The binder covers a patch of a bacterial 3-hydroxyacyl-CoA dehydrogenase formed by the N-terminal tail, the strand that follows it, and two helices. Exposed hydrophobic side chains lie here among acidic and basic ones. All structures and binding effects below are computed, and none has been measured.

Target sequence: MVESSFLYEEKVQSEWVDYNGHMNDAAYAKVFSQATDSFIDFLGLTEDVRNQLNYTIFTLETHLCYLKEVHEQDSLAIEVRLLDNDAKRLHTFLTMTNSAGELVATSEQMWMGMDSAQGKPAPFPEKVATIIERLALKQKELPIPKQAGRKIGFR

Starting binder: GKVVEITLFDEDGDELAKVIVTAEPSEASPGRRWFARADVEDKNGNDLFLLIEVRLNVEGELVVNVWVFSDDDPDLVTEVEARVLNQ

In silico complex, binder last:
């Protein structure tokens, strides 16, 4: 089967839950960060490549929504979507689902590529940029998640 | 590394290419994910680029995922078969 999206799977570790057995809010962010690291690695932007090219990627913004509790040993699936991109930025949307397929959390993120020697924004390296463009073509036909672009506030 | 045999097919079920690659451990998840890349020329001279992931699912089973890119015909490859040769 020809793939079109990136998936990261994890089990809830005992050290991520509070005394009520619920995964704490910081642990949701941790799991999303692990998925992010795995996706960046998949794009070819490994630590070795970043060091060789004096290039890195920073998270500029994250907007998290917590939708359902999860417990120790629950199986989680994190999908990484690419909503939009330009020469030096990625707009990503991550969803976390439980084994029943229920959405338990979302993370909308903005990432910026950086020249780490000069300390300023820079375009993605060519091989990485090509992968991003190819992935973007496969993903732009998908509907925009309803949680994307949400603001914190009263209804 | 994980040795993977990948076979690519067109919409008529005709084999376009077969390749064997070694997927190397990921930096982020070295015991759970392996990645490979391949530039492949199919039997008709089309250039293809593959991204290959081998990963452990939550049941501990190996899963192979393949992304296929063709600059000239994005719909050229419609089916992929992949298997890990060295568990």

Mutations are always in the binder, and residues of the enzyme are marked as the target's. Each variant is built on and compared with the reference, the best design so far, which is initially the starting binder.

## Variant 1

Phe49Glu+Trp67Arg+Val77Tyr replaces Phe49, which rests on target Arg134, Trp67, which lies against target Glu3, Ser4 and Phe42, and Val77, which grazes target Val2. With these introduced, predicted affinity falls sharply. No reliable complex emerges. Trading two interface aromatics for charges plausibly costs nonpolar contact, though the mutations cannot be judged separately.

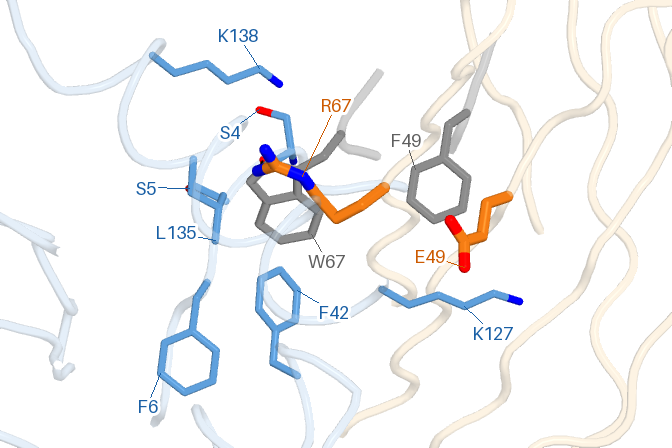
Trp67Arg and Phe49Glu with target Ser4, Phe6, Phe42 and Leu135, showing old side chains in gray, new ones in orange and target residues in blue. The close-ups each come from a single predicted structure, whose polar contacts are dashed; the discussion ignores those that don't recur across predictions.

## Variant 2

In Val68Trp+Phe69Gln+Asp71Tyr, Val68 only brushes target Val2 and Lys138, Phe69 sits on target Arg134, Leu135 and Lys138, and Asp71 forms a salt bridge with that arginine. The modelled interaction suffers badly. The binder's placement becomes uncertain, perhaps because it gives up both a ring and a charge pair on one helix.

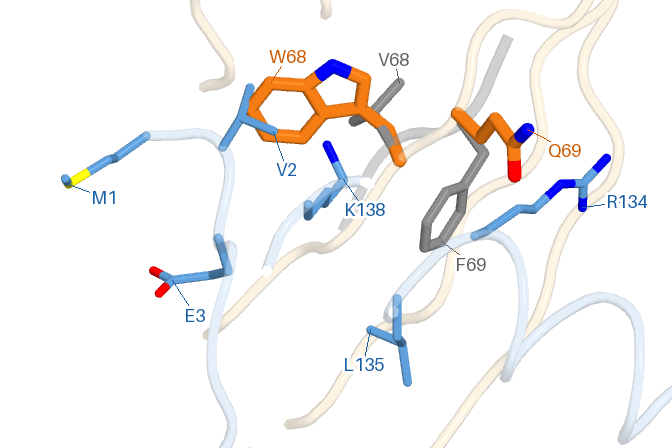
Phe69Gln and Val68Trp, laid onto the earlier design's pose, with target Val2, Arg134, Leu135 and Lys138.

## Variant 3

Ser29Leu+Asn65Ser+Phe69Glu changes a marginal contact with target Tyr8, Asn65's packing against target Glu3, and the Phe69 ring again. The predicted verdict is much weaker binding than the reference. No dependable pose is found. Glutamate might seem to suit target Arg134 and Lys138, but would be a poor cover for Leu135 between them.

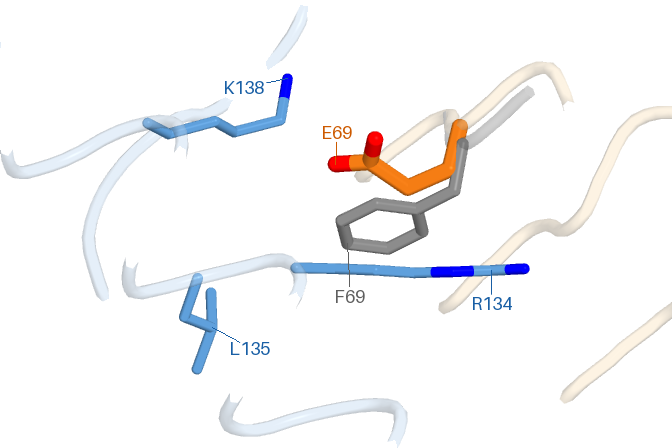
Phe69Glu with target Arg134, Leu135 and Lys138.

## Variant 4

Ser26Gly+Phe35Met+Leu51Glu alters Ser26, at the fringe of target Asp41, Phe35, against target Asp41 and Phe42, and Leu51, against target Phe42 and Ile131. Given these mutations, binding is expected to be greatly diminished. The complex is not convincingly modelled. A carboxylate between two hydrophobic side chains is a likely culprit, although it is not tested alone.

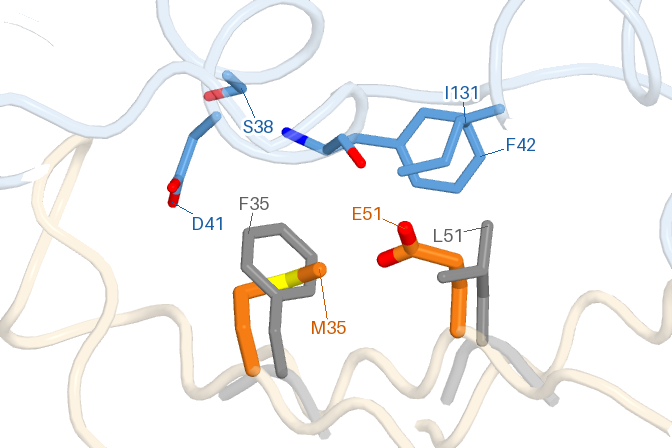
Phe35Met and Leu51Glu with target Asp41, Phe42 and Ile131.

## Variant 5

Asn65Gln adds one methylene to the side chain lying against target Glu3. If it were made, binding would probably be compromised. Gln65 keeps that packing and adds a hydrogen bond to Glu3, while binder Arg37 reaches target Ile131. These gains do not explain the decline, and they show why an extra hydrogen bond is no guarantee.

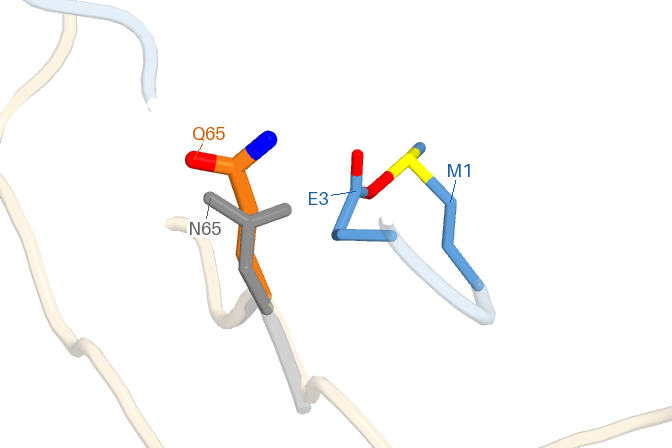
Asn65Gln with target Met1 and Glu3.

## Variant 6

Ser26Met+Phe35Met+Arg55Ser revisits the two residues beside target Asp41 and removes the arginine that pairs with target Glu9. Computed affinity drops steeply. With no trustworthy pose to inspect, the missing salt bridge is only a candidate explanation.

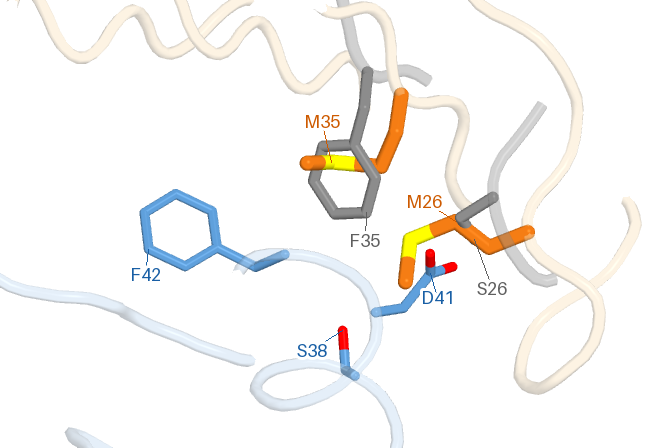
Phe35Met and Ser26Met with target Ser38, Asp41 and Phe42.

## Variant 7

Phe35Arg+Asn65Lys+Asp71Glu puts positive charges where the binder meets target Asp41, Phe42 and Glu3, and lengthens the partner of target Arg134. The predicted interaction suffers, though less than in the previous variant. The pose is again uncertain. The charges look complementary, but long, flexible side chains may pay too much in lost freedom and hydration.

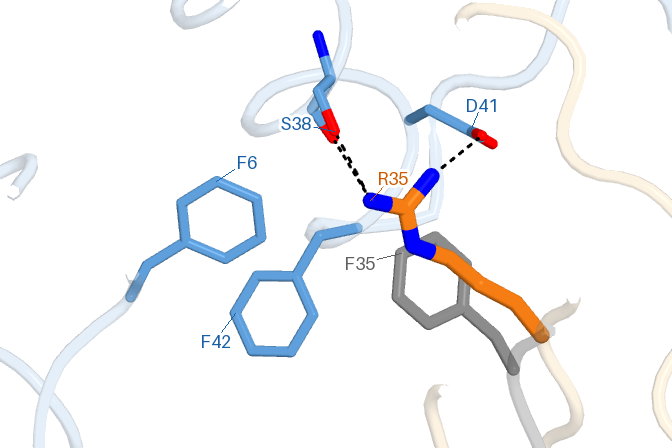
Phe35Arg with target Phe6, Asp41 and Phe42.

## Variant 8

Ser26Tyr+Val58Tyr+Trp67Thr changes the serine near target Asp41, the valine touching target Glu9, Lys11 and Ser75, and the tryptophan spanning target Glu3, Ser4 and Phe42. Binding is predicted to be far weaker. No credible docking results. Threonine cannot cover what an indole does, and the tyrosines may also crowd their sites.

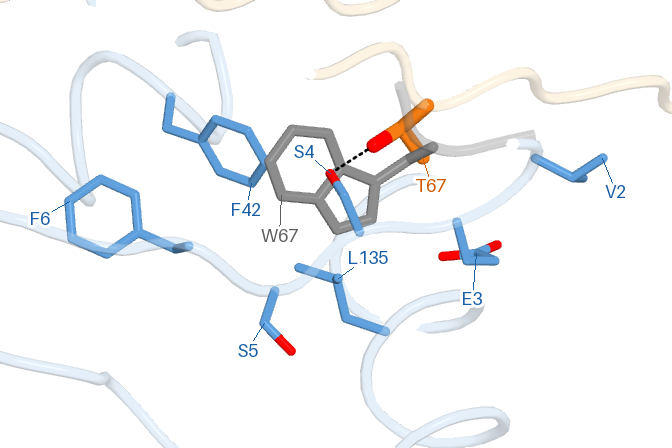
Trp67Thr with target Glu3, Ser4, Phe6 and Phe42.

## Variant 9

Glu27Pro replaces a loop glutamate that packs on target Thr46 and Glu47 and hydrogen-bonds to the latter's backbone. Its own backbone bonds to target Asp41, and its charge sits close to target Asp41, Glu47 and Asp48. Given this mutation, the model expects improved binding, and the variant becomes the reference.

Pro27 retains only the Thr46 contact, while binder Ser26 gains a hydrogen bond to target Asp41. Relief of charge repulsion probably outweighs the lost bonds, and proline may also steady the loop.

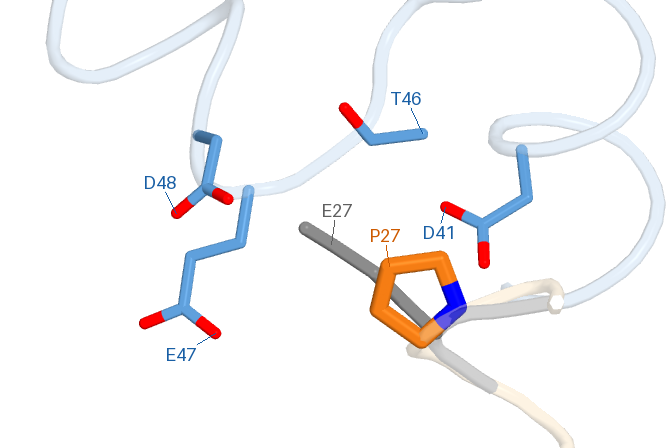
Glu27Pro with target Asp41, Thr46, Glu47 and Asp48.

## Variant 10

Leu51Arg, on the Pro27 background, replaces the leucine bridging target Phe42 and Ile131. If it were made, binding would probably be severely compromised.

Arg51 touches Phe42 but loses Ile131. Hydrogen bonds also disappear from binder Arg32, Val66 and Val80 to the backbone of target Glu9, Glu3 and Met1, respectively. A charge on this hydrophobic spot seems to unseat the binder more widely, which fits the earlier variant containing Glu51.

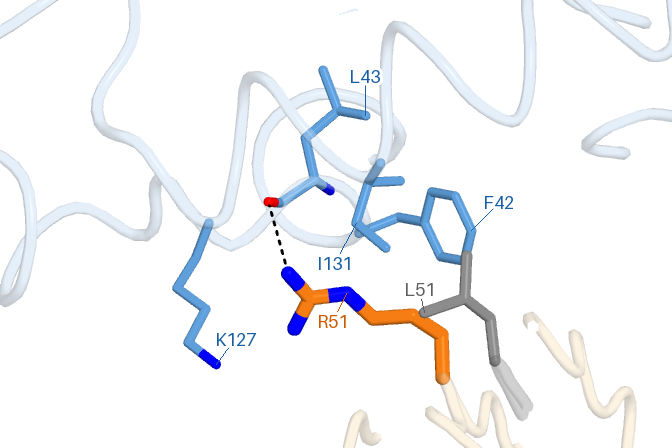
Leu51Arg with target Phe42, Leu43, Lys127 and Ile131.

## Variant 11

Ser26His+Val68Leu+Val77Arg enlarges three residues. Ser26 now bonds to target Asp41, Val68 touches target Val2 and bonds through its backbone to target Lys138, and Val77 is peripheral to Val2. Predicted affinity falls a long way. The binder cannot be placed with confidence, so crowding or loss of the serine's bond remains a guess.

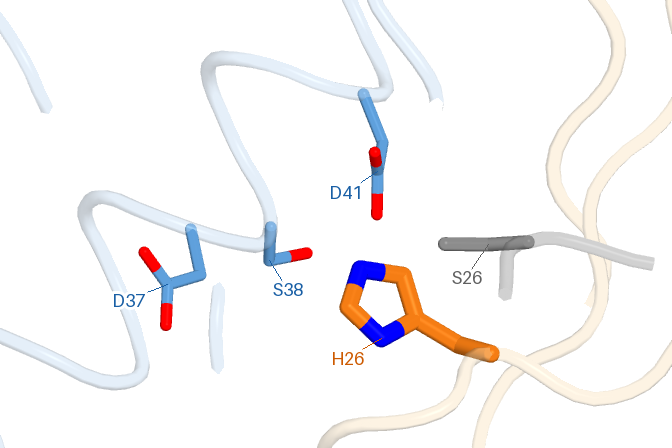
Ser26His with target Asp37, Ser38 and Asp41.

## Variant 12

Phe69Leu keeps a hydrophobic residue against target Arg134, Leu135 and Lys138. The modelled interaction suffers. Leu69 reaches the same neighbors, so the contacts alone do not explain it. A flat ring may cover the leucine and the long stems of the basic side chains more fully.

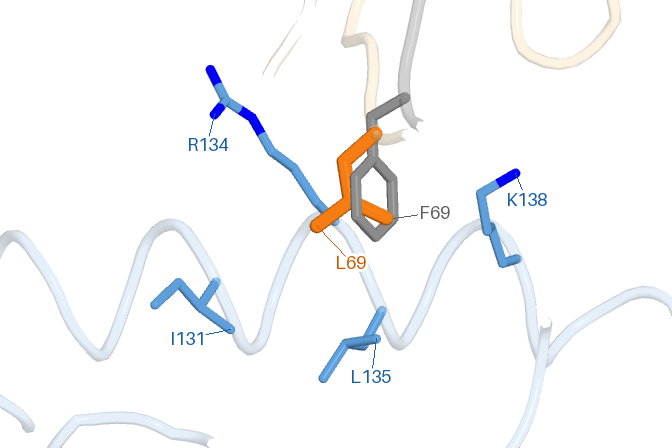
Phe69Leu with target Ile131, Arg134, Leu135 and Lys138.

## Variant 13

Phe35Asp removes a ring that, in the current reference, contacts target Phe6, Asp41 and Phe42. Predicted binding is essentially unchanged, and the reference stays.

Asp35 keeps only Phe42. Binder Ser29 takes over from Arg33 in bonding to target Ser38, and Arg33 also leaves target Tyr8. The ring appears dispensable here, so its removal may not be what hurt earlier combinations.

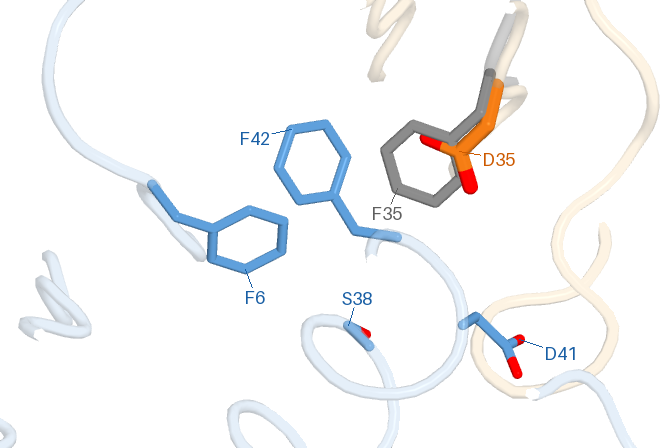
Phe35Asp with target Phe6, Ser38, Asp41 and Phe42.

## Variant 14

Ser29Trp+Phe35Tyr+Val77Trp alters that same ring and two residues with faint contacts, Ser29 to target Tyr8 and Ser38, and Val77 to target Val2. Binding is expected to be greatly diminished.

Trp29 packs on target Tyr8, Gln34 and Ser38, but Tyr35 keeps only target Phe42 and Trp77 hardly reaches target Met1. Binder Ala28 loses target Asp37, Val58 loses target Ser75, and Val66 loses its backbone bond to target Glu3. The added bulk may shift the whole binder.

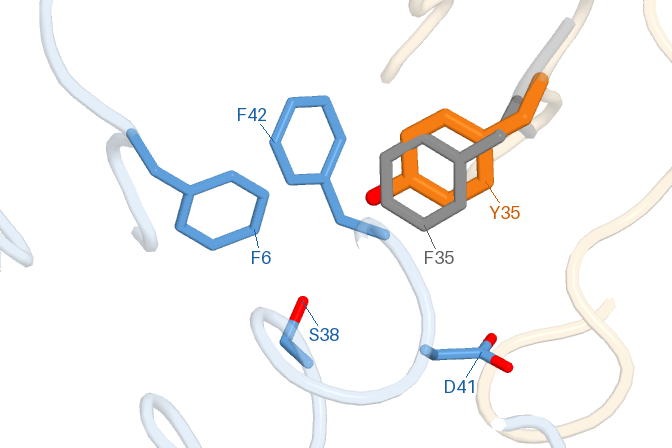
Phe35Tyr with target Phe6, Ser38, Asp41 and Phe42.

## Variant 15

Glu79Phe replaces a strand residue that scarcely meets target Val2. If it were made, binding would probably be compromised. Phe79 only skims target Met1, and binder Val58 loses target Ser75. The ring apparently finds nothing to bury itself against, though the distant loss has no obvious cause.

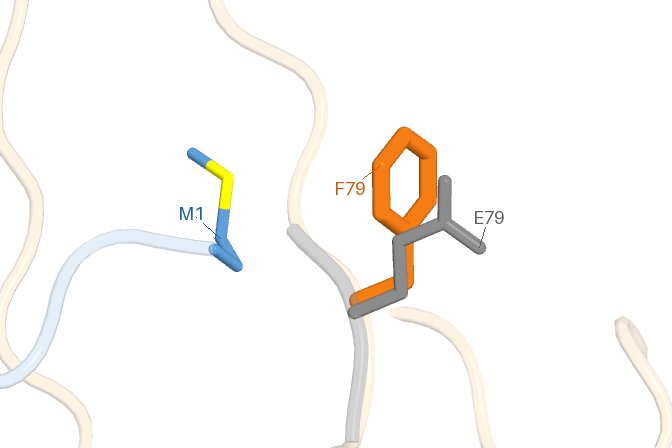
Glu79Phe with target Met1.

## Variant 16

Phe35His+Glu53Gln+Asn65Asp changes the ring on target Phe6, Asp41 and Phe42, a glutamate just within reach of target Phe6 and Leu7, and the asparagine on target Glu3. With these introduced, predicted affinity rises, and all three are carried into the new reference.

His35 keeps Asp41 and Phe42, Gln53 packs on Phe6, and Asp65 stays against Glu3 despite their like charges. Binder Ser29 replaces Arg33 at target Ser38, Arg37 gains target Ile131, and Arg55 loses packing on target Glu9 but keeps its salt bridge. Neutral glutamine may suit a phenyl ring better than glutamate does, and histidine offers Asp41 a polar neighbor, but no mutation can be credited individually.

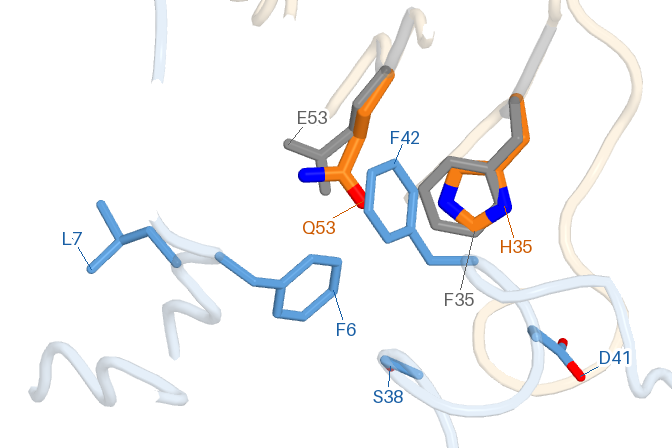
Phe35His and Glu53Gln with target Phe6, Leu7, Asp41 and Phe42.

## Variant 17

Pro27Asn+Arg55Lys+Phe69Tyr alters the proline on target Thr46, the arginine paired with target Glu9, and the ring on target Arg134, Leu135 and Lys138. The computed interaction suffers heavily.

Asn27 touches target Glu47 and makes a backbone bond to target Asp41, and binder Arg33 reclaims target Ser38 from Ser29. Lys55, however, loses the salt bridge and merely grazes target Leu7, while Tyr69 loses Leu135. These two conservative swaps could account for the drop, as could loosening the loop.

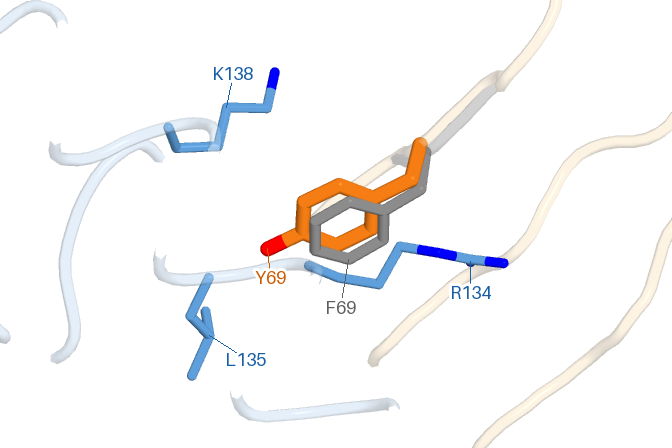
Phe69Tyr with target Arg134, Leu135 and Lys138.

## The resulting design

The best design is variant 16, which differs from the start by Glu27Pro+Phe35His+Glu53Gln+Asn65Asp. It is predicted to bind far better than the starting binder, with a confidently modelled interface.

Final binder: GKVVEITLFDEDGDELAKVIVTAEPSPASPGRRWHARADVEDKNGNDLFLLIQVRLNVEGELVVDVWVFSDDDPDLVTEVEARVLNQ

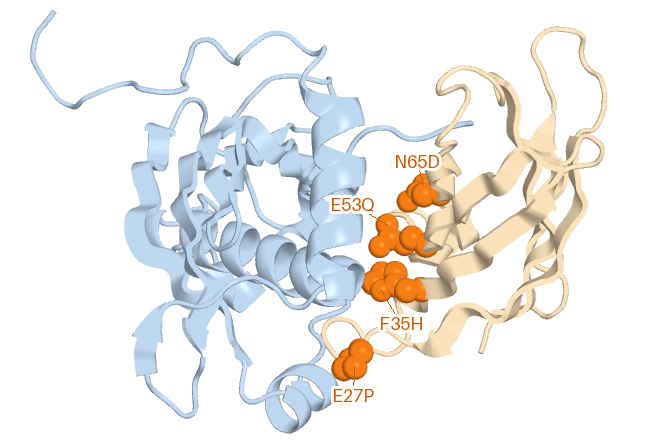
The whole final complex, with the target in pale blue, the binder in pale orange and side chains that differ from the start as orange spheres.

## What this target wants

The predictions favor a hydrophobic center, with binder Leu51 on target Phe42 and Ile131, and Phe69 across target Arg134, Leu135 and Lys138. Single mutations support both choices. They also favor keeping aromatic Trp67 and Phe49 and the salt bridge from Arg55 to target Glu9, although these are only changed in combinations.

Near target Asp41, Glu47 and Asp48, the predictions prefer uncharged proline to glutamate at binder position 27, with little Ser26 bonding to Asp41. Position 35 accepts smaller polar residues, and His35, Gln53 and Asp65 are favored as a set. Backbone bonds from binder Val66 and Val80 hold the target's N-terminal tail in the best model.

The changes to avoid, on these predictions, are a charge at binder position 51, replacing Phe69, lengthening residue 65, and adding large aromatics at the rim where they have little to pack against.